The target is a DUF1934 domain-containing protein from Streptococcus, or possibly one domain of it. Its site spans several strands and nearby loops, mixing aromatic and aliphatic side chains with charged ones. The binder is a 123-residue nanobody. Nothing here is measured in a laboratory: structures and outcomes alike are computed predictions.

Target sequence: MKLQLTNHIRFGDETEIIQEIHDCEWREKGGYQYLIYQNTDKEKVVIKYNETELTMSRFSNPQSIMKFFAGKKVLIALPTPMGVQQFLTDTSHYHLDCSCQKLDLHYHLLQAQTEMLFASYHLELSWD

Starting nanobody: QVQLQESGGGLVQAGGSLRVSCAASGRTSSIKVMAWFRQAPGKEREFLAAMTKYGIALYGDSVRGRFTISRDYAKNSVDLQLDGLRPEDTAVYYCAALRRFLYGSSYGDFDYWGQGTQVTVSS

This is the structural model for those sequences.
Amino acid sequence: MKLQLTNHIRFGDETEIIQEIHDCEWREKGGYQYLIYQNTDKEKVVIKYNETELTMSRFSNPQSIMKFFAGKKVLIALPTPMGVQQFLTDTSHYHLDCSCQKLDLHYHLLQAQTEMLFASYHLELSWD
Amino acid sequence: QVQLQESGGGLVQAGGSLRVSCAASGRTSSIKVMAWFRQAPGKEREFLAAMTKYGIALYGDSVRGRFTISRDYAKNSVDLQLDGLRPEDTAVYYCAALRRFLYGSSYGDFDYWGQGTQVTVSS
Repeated sequence: MKLQLTNHIRFGDETEIIQEIHDCEWREKGGYQYLIYQNTDKEKVVIKYNETELTMSRFSNPQSIMKFFAGKKVLIALPTPMGVQQFLTDTSHYHLDCSCQKLDLHYHLLQAQTEMLFASYHLELSWD
Repeated sequence: QVQLQESGGGLVQAGGSLRVSCAASGRTSSIKVMAWFRQAPGKEREFLAAMTKYGIALYGDSVRGRFTISRDYAKNSVDLQLDGLRPEDTAVYYCAALRRFLYGSSYGDFDYWGQGTQVTVSS
């Protein structure tokens, strides 16, 4: 099974498109679905999702966990080369199409202390 | 390539202030973040502050409220104002530059480092 992640990232007036294609496993447990793959650094990544929420866990040291709830702000702590930084994910669009095996997620990263916009993201997941 | 040149270090009394500056030269158009770190002898390198290409500032927890990062677009430099200095702030202060955006679960490492400038705080 192949997972394609396409992320359109807006940072100020610049836009970047990042595309990743990985071999993945799909699983279902406890009302959630899971996509499990290894990234280019050979770290395990688990995407846990349902109709309204998604959690992306990267098993790095320290572990990176990003959480998204449809229409909500969620506090996350993100390990970066600038140390652990606190952000809010502010999810404006969340659409799961189970029949097409696609998930579309639009969010802002906001600085937690100020709620100032750090960057905007359109993340598209496709698996087959 | 990019070259980073720090300046403004020196000796200062406790409670005093210094301003350190980092000038970038070379192929600077690809730089997304410029940052300040410090390293005291026998200590790990510590993140202090960063400034993105578009003016977003990030601070380390230990220096929030005492240090202020700013950008001088005319000089293509990033400055760190060091206020309320204490003897434990004594370190070599390094400038660094990052070319890659933060995206998803992946982050780049800082690509370029300056040689550092010494800040010494006497009691």

Numbering runs sequentially along each chain, with no antibody scheme applied. Each variant is built on and compared with the parent, the best design so far.

## Position 104

What does Gly104Met do in the nanobody's CDR3? It ranks level with the parent and is not kept. Glycine only grazes the target, whereas methionine rests against target Met56 and Met66. There seems to be room for a flexible hydrophobic chain, but filling it brings no predicted gain.

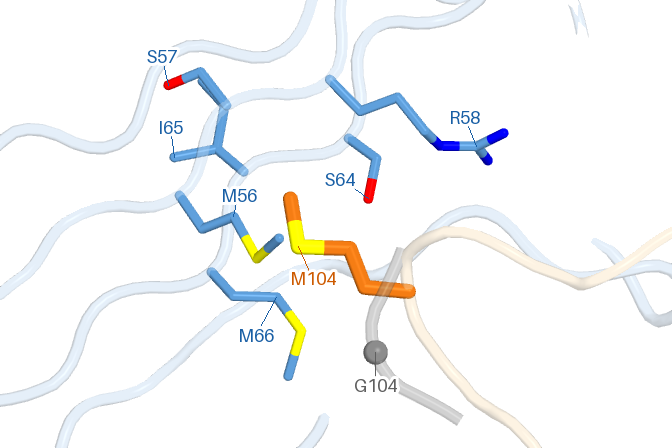
Gly104Met near target Met56, Arg58 and Met66, with the old side chain gray, the new one orange and target residues blue. Here and below, any dashes link polar atoms that lie close in one sampled model; only those that persist from model to model count as bonds in the text.

## Position 59

How does Tyr59Phe fare in CDR2? Computed binding holds steady, and the parent stays. Either ring merely brushes target Gln85, so the hydroxyl probably matters little. Elsewhere, binder Tyr54 loses its hydrogen bond to target Glu14 at no evident cost.

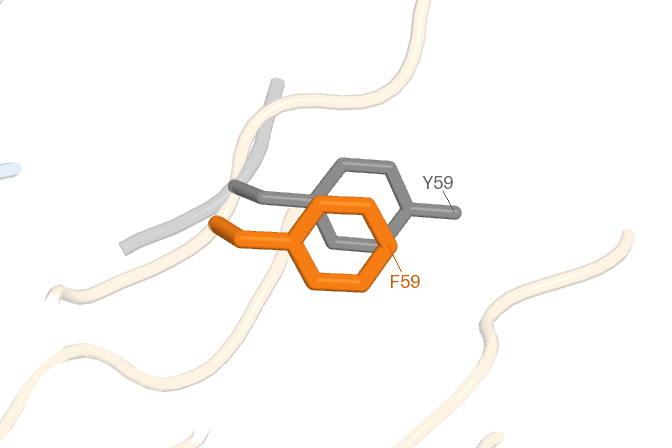
Tyr59Phe, with no target residue close enough to be drawn.

## Position 105

What follows from Ser105Gln in CDR3? The variant ranks better and becomes the parent. Glutamine keeps the backbone hydrogen bond to target Arg58 and also reaches target Met56. That added packing may explain the gain, which comes even though binder Tyr54 loses its bond to target Glu14.

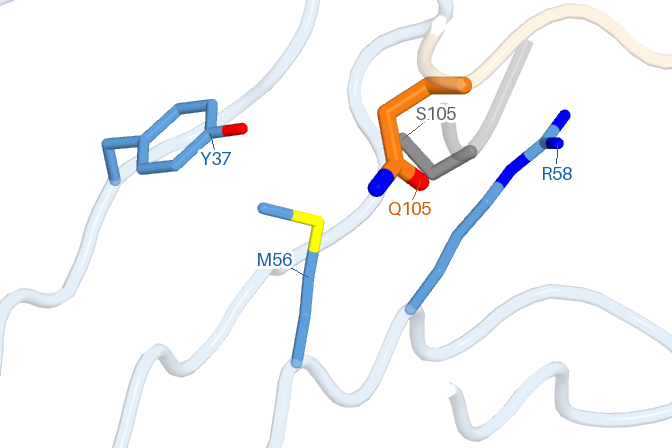
Ser105Gln beside target Tyr37, Met56 and Arg58.

## Positions 58 and 105

What about Leu58Phe/Gln105Ser, in CDR2 and CDR3? Computed binding goes up, and this is the new parent. Where leucine meets target Met82, phenylalanine also covers target Gln85 and Phe87. The restored serine gives up target Met56, hydrogen-bonds to target Glu20 and keeps the backbone bond to target Arg58.

Since Phe58 is now the only difference from the start, it earns the credit for the net gain. Its broad ring plausibly fits this largely hydrophobic patch more fully than leucine.

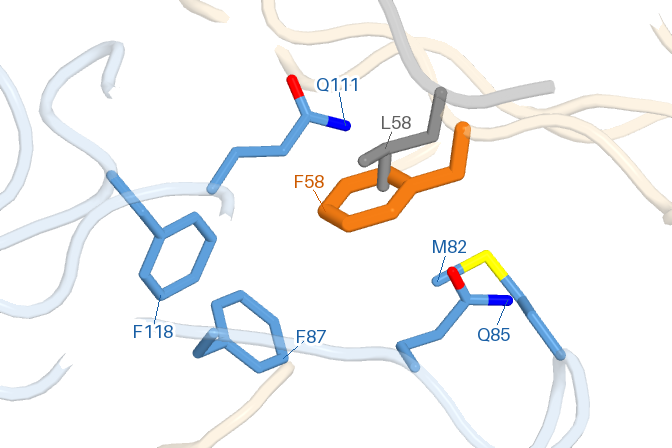
Leu58Phe among target Met82, Gln85, Phe87, Gln111 and Phe118.

## Positions 50 and 105

Where does Ala50Thr/Ser105Gly land? It scores far below the parent and is dropped. In CDR2, threonine touches target Met82 as alanine does. Glycine in CDR3 loses the hydrogen bonds to target Glu20 and Arg58, while binder Phe58 leaves target Met82. A looser loop or crowding by threonine could be responsible; the pair does not separate them.

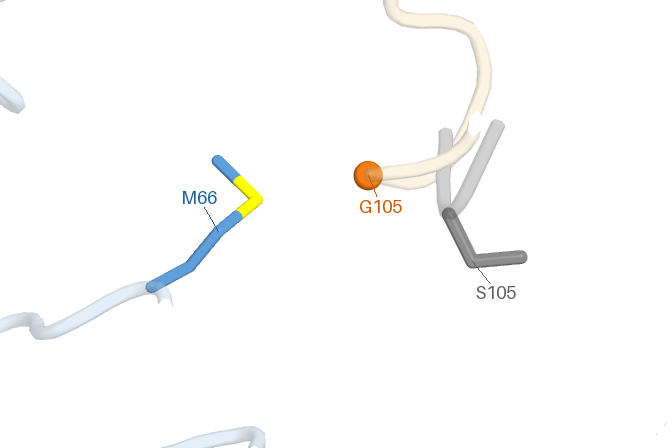
Ser105Gly near target Met66, with the old binder laid onto the new pose.

## Position 108

What happens with Gly108Trp in CDR3? It ranks worse, so glycine stays. Glycine hardly reaches target Pro81, while tryptophan lies across target Thr80, Pro81 and Met82. However, binder Phe101 loses its contacts with target Thr80 and Met82, suggesting that the bulky ring displaces existing packing.

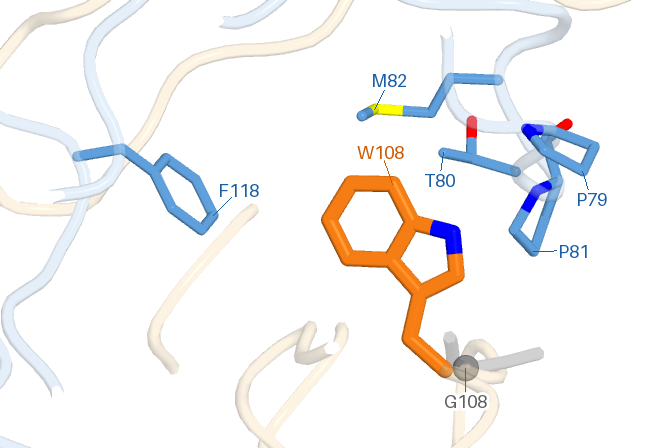
Gly108Trp against target Pro79, Thr80, Pro81, Met82 and Phe118.

## Position 52

How does Thr52His compare in CDR2? It is inferior by the score and is set aside. Threonine only skims target Phe118, and histidine makes fuller contact with it. The contacts do not explain the decline, though a small side chain may simply fit this spot more easily.

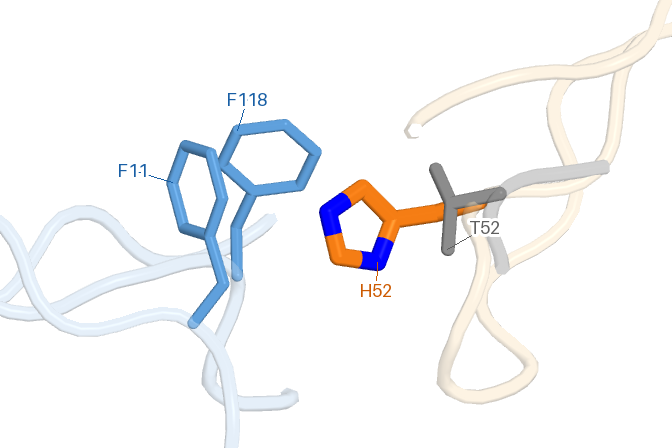
Thr52His next to target Phe11 and Phe118.

## Positions 101 and 103

What comes of Phe101Pro/Tyr103Asp, both in CDR3? Computed binding goes down, and neither edit is kept. Phe101 lies against target Thr80, Met82 and Phe118, whereas proline meets only target Phe11. Tyr103 covers target Phe11, Glu16 and Ile18 and hydrogen-bonds to that glutamate; aspartate makes only glancing contact. Losing aromatic surface and placing a negative charge near target Glu16 could both contribute.

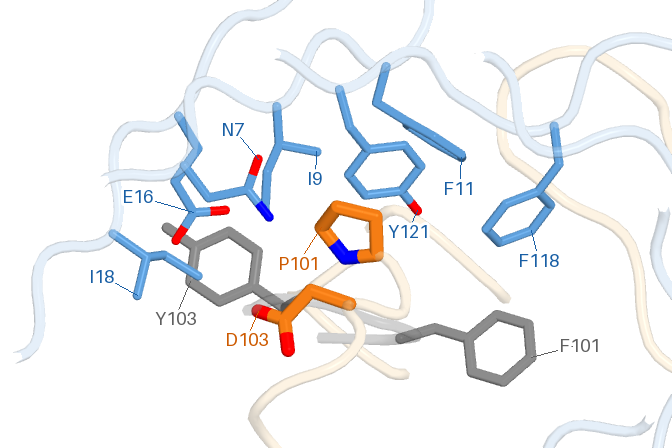
Phe101Pro/Tyr103Asp near target Ile9, Phe11, Glu16, Ile18, Phe118 and Tyr121.

## Positions 58 and 104

How does Phe58Asn/Gly104Leu perform? It ranks far worse, leaving the parent in place. In CDR2, asparagine gives up the ring's packing against target Met82, Gln85 and Phe87, and binder Ala57 loses its backbone hydrogen bond to target Gln111. In CDR3, leucine reaches target Met56 and Leu123, which glycine does not. Losing Phe58 is a likely cause given its earlier benefit, but leucine is not tested alone.

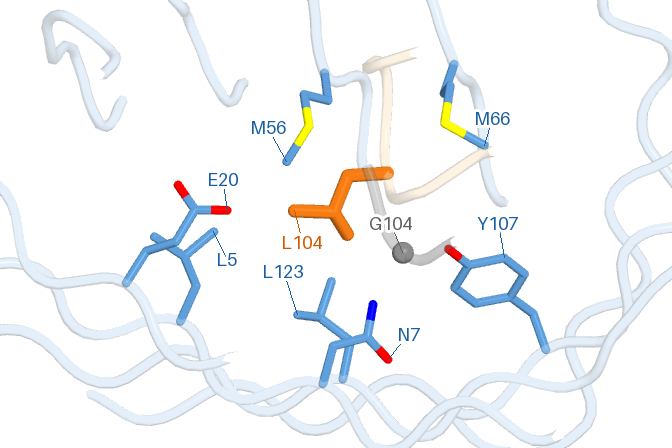
Gly104Leu near target Met56, Met66 and Leu123, with the old binder laid onto the new pose.

## Position 54

What is the effect of Tyr54Met in CDR2? The variant scores about the same and is not adopted. Tyrosine rests against target Phe11 and Gly12 and hydrogen-bonds to target Asp13; methionine retains only the Gly12 contact. Binder Thr52 and Lys53 now meet target Phe11, which may make up the difference.

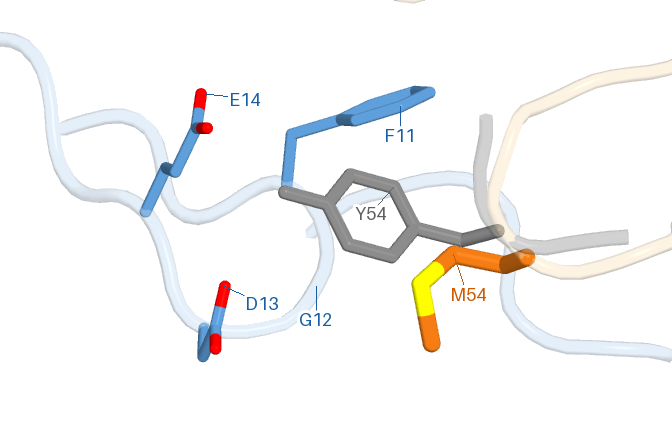
Tyr54Met beside target Phe11, Gly12, Asp13 and Glu14.

## Position 32

What does Lys32Val do in CDR1? Computed binding falls sharply, so lysine stays. Its salt bridge with target Glu14 gives way to a valine contact with target Phe11. Binder Ser29 picks up a hydrogen bond to that glutamate, but this acidic part of the target appears to need the positive charge.

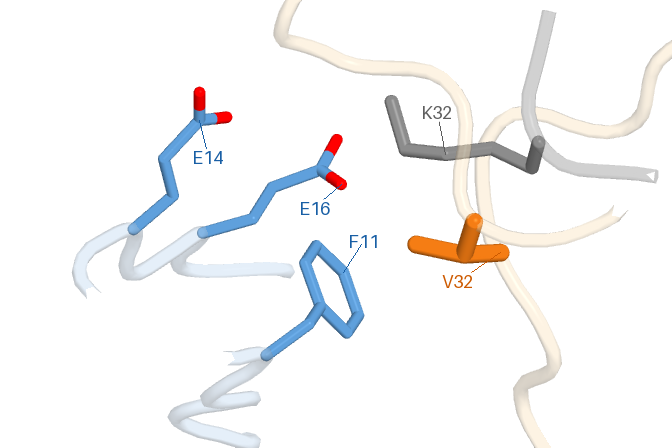
Lys32Val near target Phe11, Glu14 and Glu16.

## Position 54 again

And Tyr54His in CDR2? It is superior by the score and becomes the parent. Histidine keeps the packing against target Phe11 and Gly12, trading the hydrogen bond to target Asp13 for bonds to the backbone of target Leu117 and Phe118. Its compact ring can both donate and accept hydrogen bonds, unlike methionine's side chain, and may thereby link these two parts of the site.

Other contacts shift too: binder Thr52 and Lys53 gain target Phe11, binder Phe58 gains target Phe118, and binder Phe101 leaves target Thr80 and Met82.

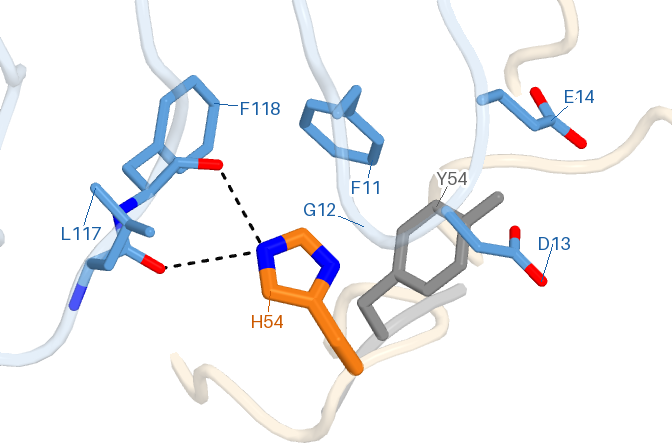
Tyr54His among target Phe11, Gly12, Asp13, Glu14, Leu117 and Phe118.

## Positions 102 and 103

How does Leu102Phe/Tyr103Phe rank? These CDR3 edits score on a par with the parent and are not carried forward. At 102, leucine's contact with target Thr80 becomes a faint touch on target Ile9. At 103, phenylalanine keeps tyrosine's contacts with target Met66 and Leu78 and adds target Leu109 and Tyr121. The loss and gain may cancel.

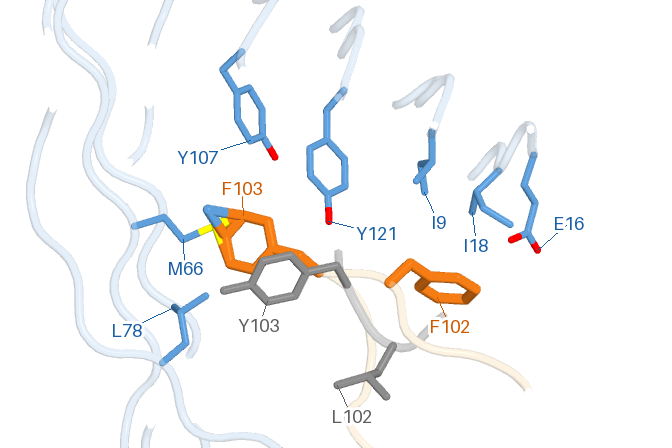
Leu102Phe/Tyr103Phe near target Ile9, Ile18, Met66, Leu78 and Tyr121.

## Positions 52 and 101

What results from Thr52Asn/Phe101Leu, in CDR2 and CDR3? The variant is far inferior by the score and is discarded. Both positions keep target Phe11 but lose target Phe118, with leucine reaching target Glu16 instead. Binder His54 also loses its hydrogen bonds to the target backbone. The weakened hold around target Phe118 probably matters, though neither edit can be blamed alone.

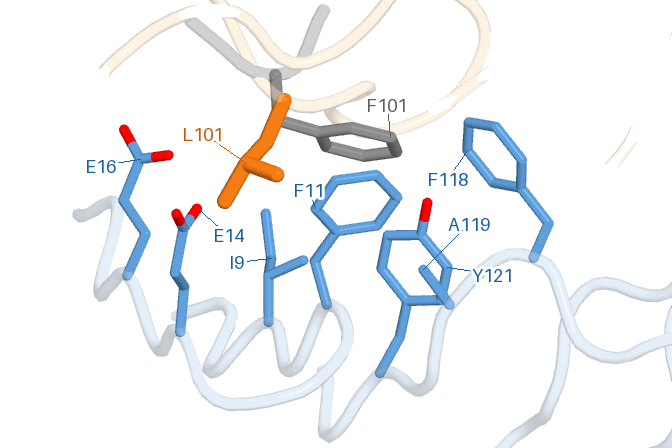
Phe101Leu near target Ile9, Phe11, Glu16 and Phe118.

## Position 101

What does Phe101Pro do on its own? It scores below the parent, and phenylalanine stays. Proline still touches target Phe11 and Phe118 but loses target Ile9. Binder Tyr103 takes up that contact, and binder Leu102 gains a backbone hydrogen bond to target Tyr121, yet these do not compensate. As with the other replacements here, a smaller side chain seems a poor substitute for the aromatic ring.

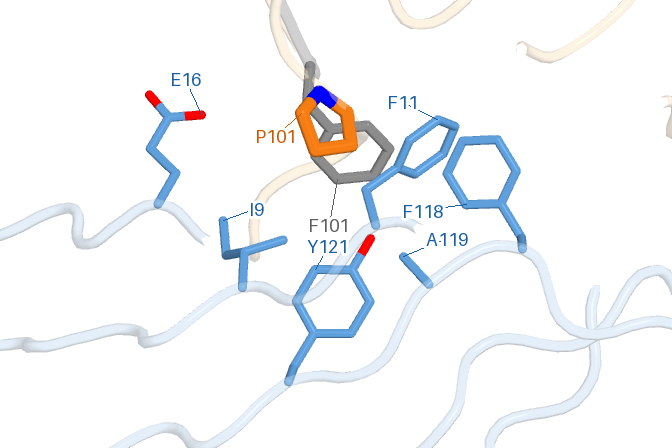
Phe101Pro near target Ile9, Phe11, Phe118 and Tyr121.

## Position 110

How does Phe110Tyr fare in CDR3? Computed binding drops steeply, and the edit is rejected. Phenylalanine sits against target Pro81 and Met82. Tyrosine keeps the proline contact and hydrogen-bonds to its backbone but loses the methionine, while binder His54 loses its bonds to the target backbone. Accommodating the hydroxyl may shift the binder enough to disturb distant contacts.

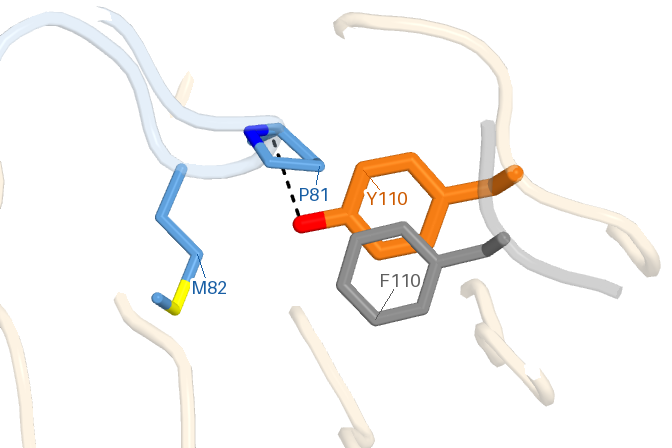
Phe110Tyr against target Pro81 and Met82.

## Positions 52 and 107

What about Thr52Tyr/Tyr107Gln? The pair ranks worse and is not kept. In CDR2, tyrosine adds target Met82 to threonine's contacts with target Phe11 and Phe118, but binder Phe58 loses that methionine and binder His54 loses its bond to target Leu117. In CDR3, glutamine meets target Pro81 and Gly83 in place of Arg58 and Pro79. Crowding at 52 would fit the histidine result there, although losing the ring at 107 could also be responsible.

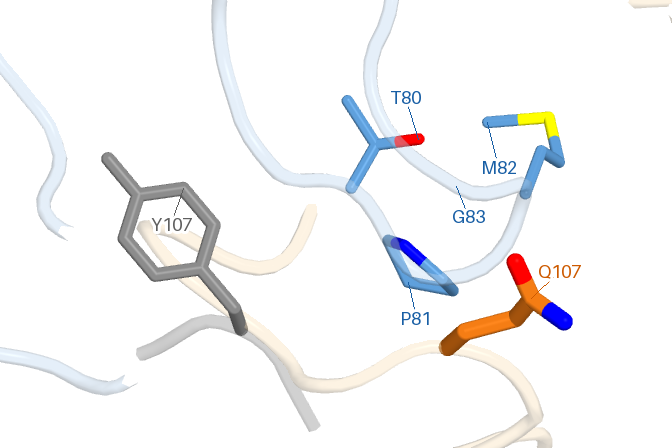
Tyr107Gln near target Thr80, Pro81, Met82 and Gly83, with the old binder laid onto the new pose.

## Positions 53 and 103

What is the outcome of Lys53Arg/Tyr103Phe? The ranking is essentially unchanged, and the parent stands. In CDR2, arginine keeps the contact with target Phe11 and the salt bridge to target Glu14, losing the one to target Asp13. In CDR3, phenylalanine leaves target Met66 and Leu78 and only grazes target Tyr121. The same ring packs well alongside binder Phe102, so its placement seems variable.

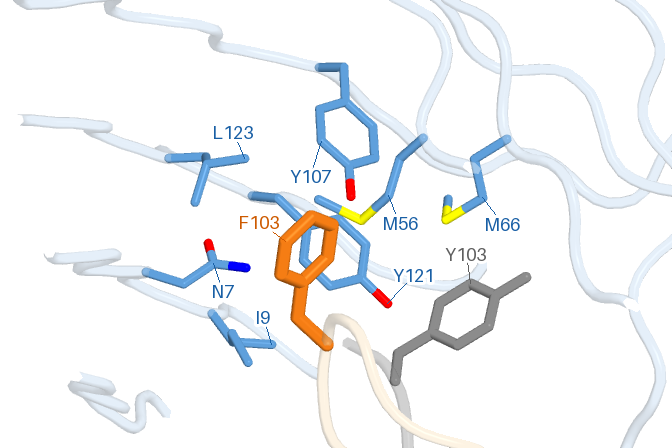
Tyr103Phe near target Ile9, Met56, Met66 and Tyr121.

## The overall best

The best design carries Tyr54His/Leu58Phe, both in CDR2, with position 105 back at serine. It ranks far better than the start, and its interface is predicted with confidence.

Final nanobody: QVQLQESGGGLVQAGGSLRVSCAASGRTSSIKVMAWFRQAPGKEREFLAAMTKHGIAFYGDSVRGRFTISRDYAKNSVDLQLDGLRPEDTAVYYCAALRRFLYGSSYGDFDYWGQGTQVTVSS

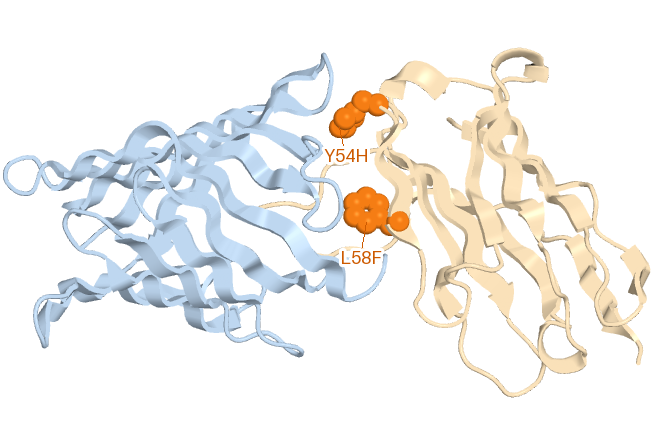
The whole final complex, with the target pale blue, the binder pale orange and side chains that differ from the start as orange spheres.

## What this target wants

The predictions favor aromatic packing over the target's hydrophobic surface. Binder Phe58 covers target Met82, Gln85, Phe87 and Phe118, and binder Phe101 meets target Ile9, Phe11 and Phe118. Binder Phe110 rests against target Pro81 and Met82, the latter also contacted by framework Phe47. Binder Tyr103 and Tyr107 extend the interface, and phenylalanine at 103 is tolerated in both pairs tried.

They also favor well-placed polar groups: Lys32 for its salt bridge to target Glu14, and His54 for hydrogen bonds to the backbone of target Leu117 and Phe118. A positive side chain at 53 complements the same acidic region, though no neutral one is tested. Position 105 accepts serine or glutamine, each able to hold the backbone bond to target Arg58 in some models.

The predictions argue against removing the charge at 32, adding a hydroxyl at 110, putting tryptophan at 108, shrinking 101 or replacing the small threonine at 52. Asparagine at 58, aspartate at 103 and glycine at 105 also look unfavorable, but appear only in paired edits. New contacts alone do not reliably raise computed binding, especially when they come at the expense of existing ones.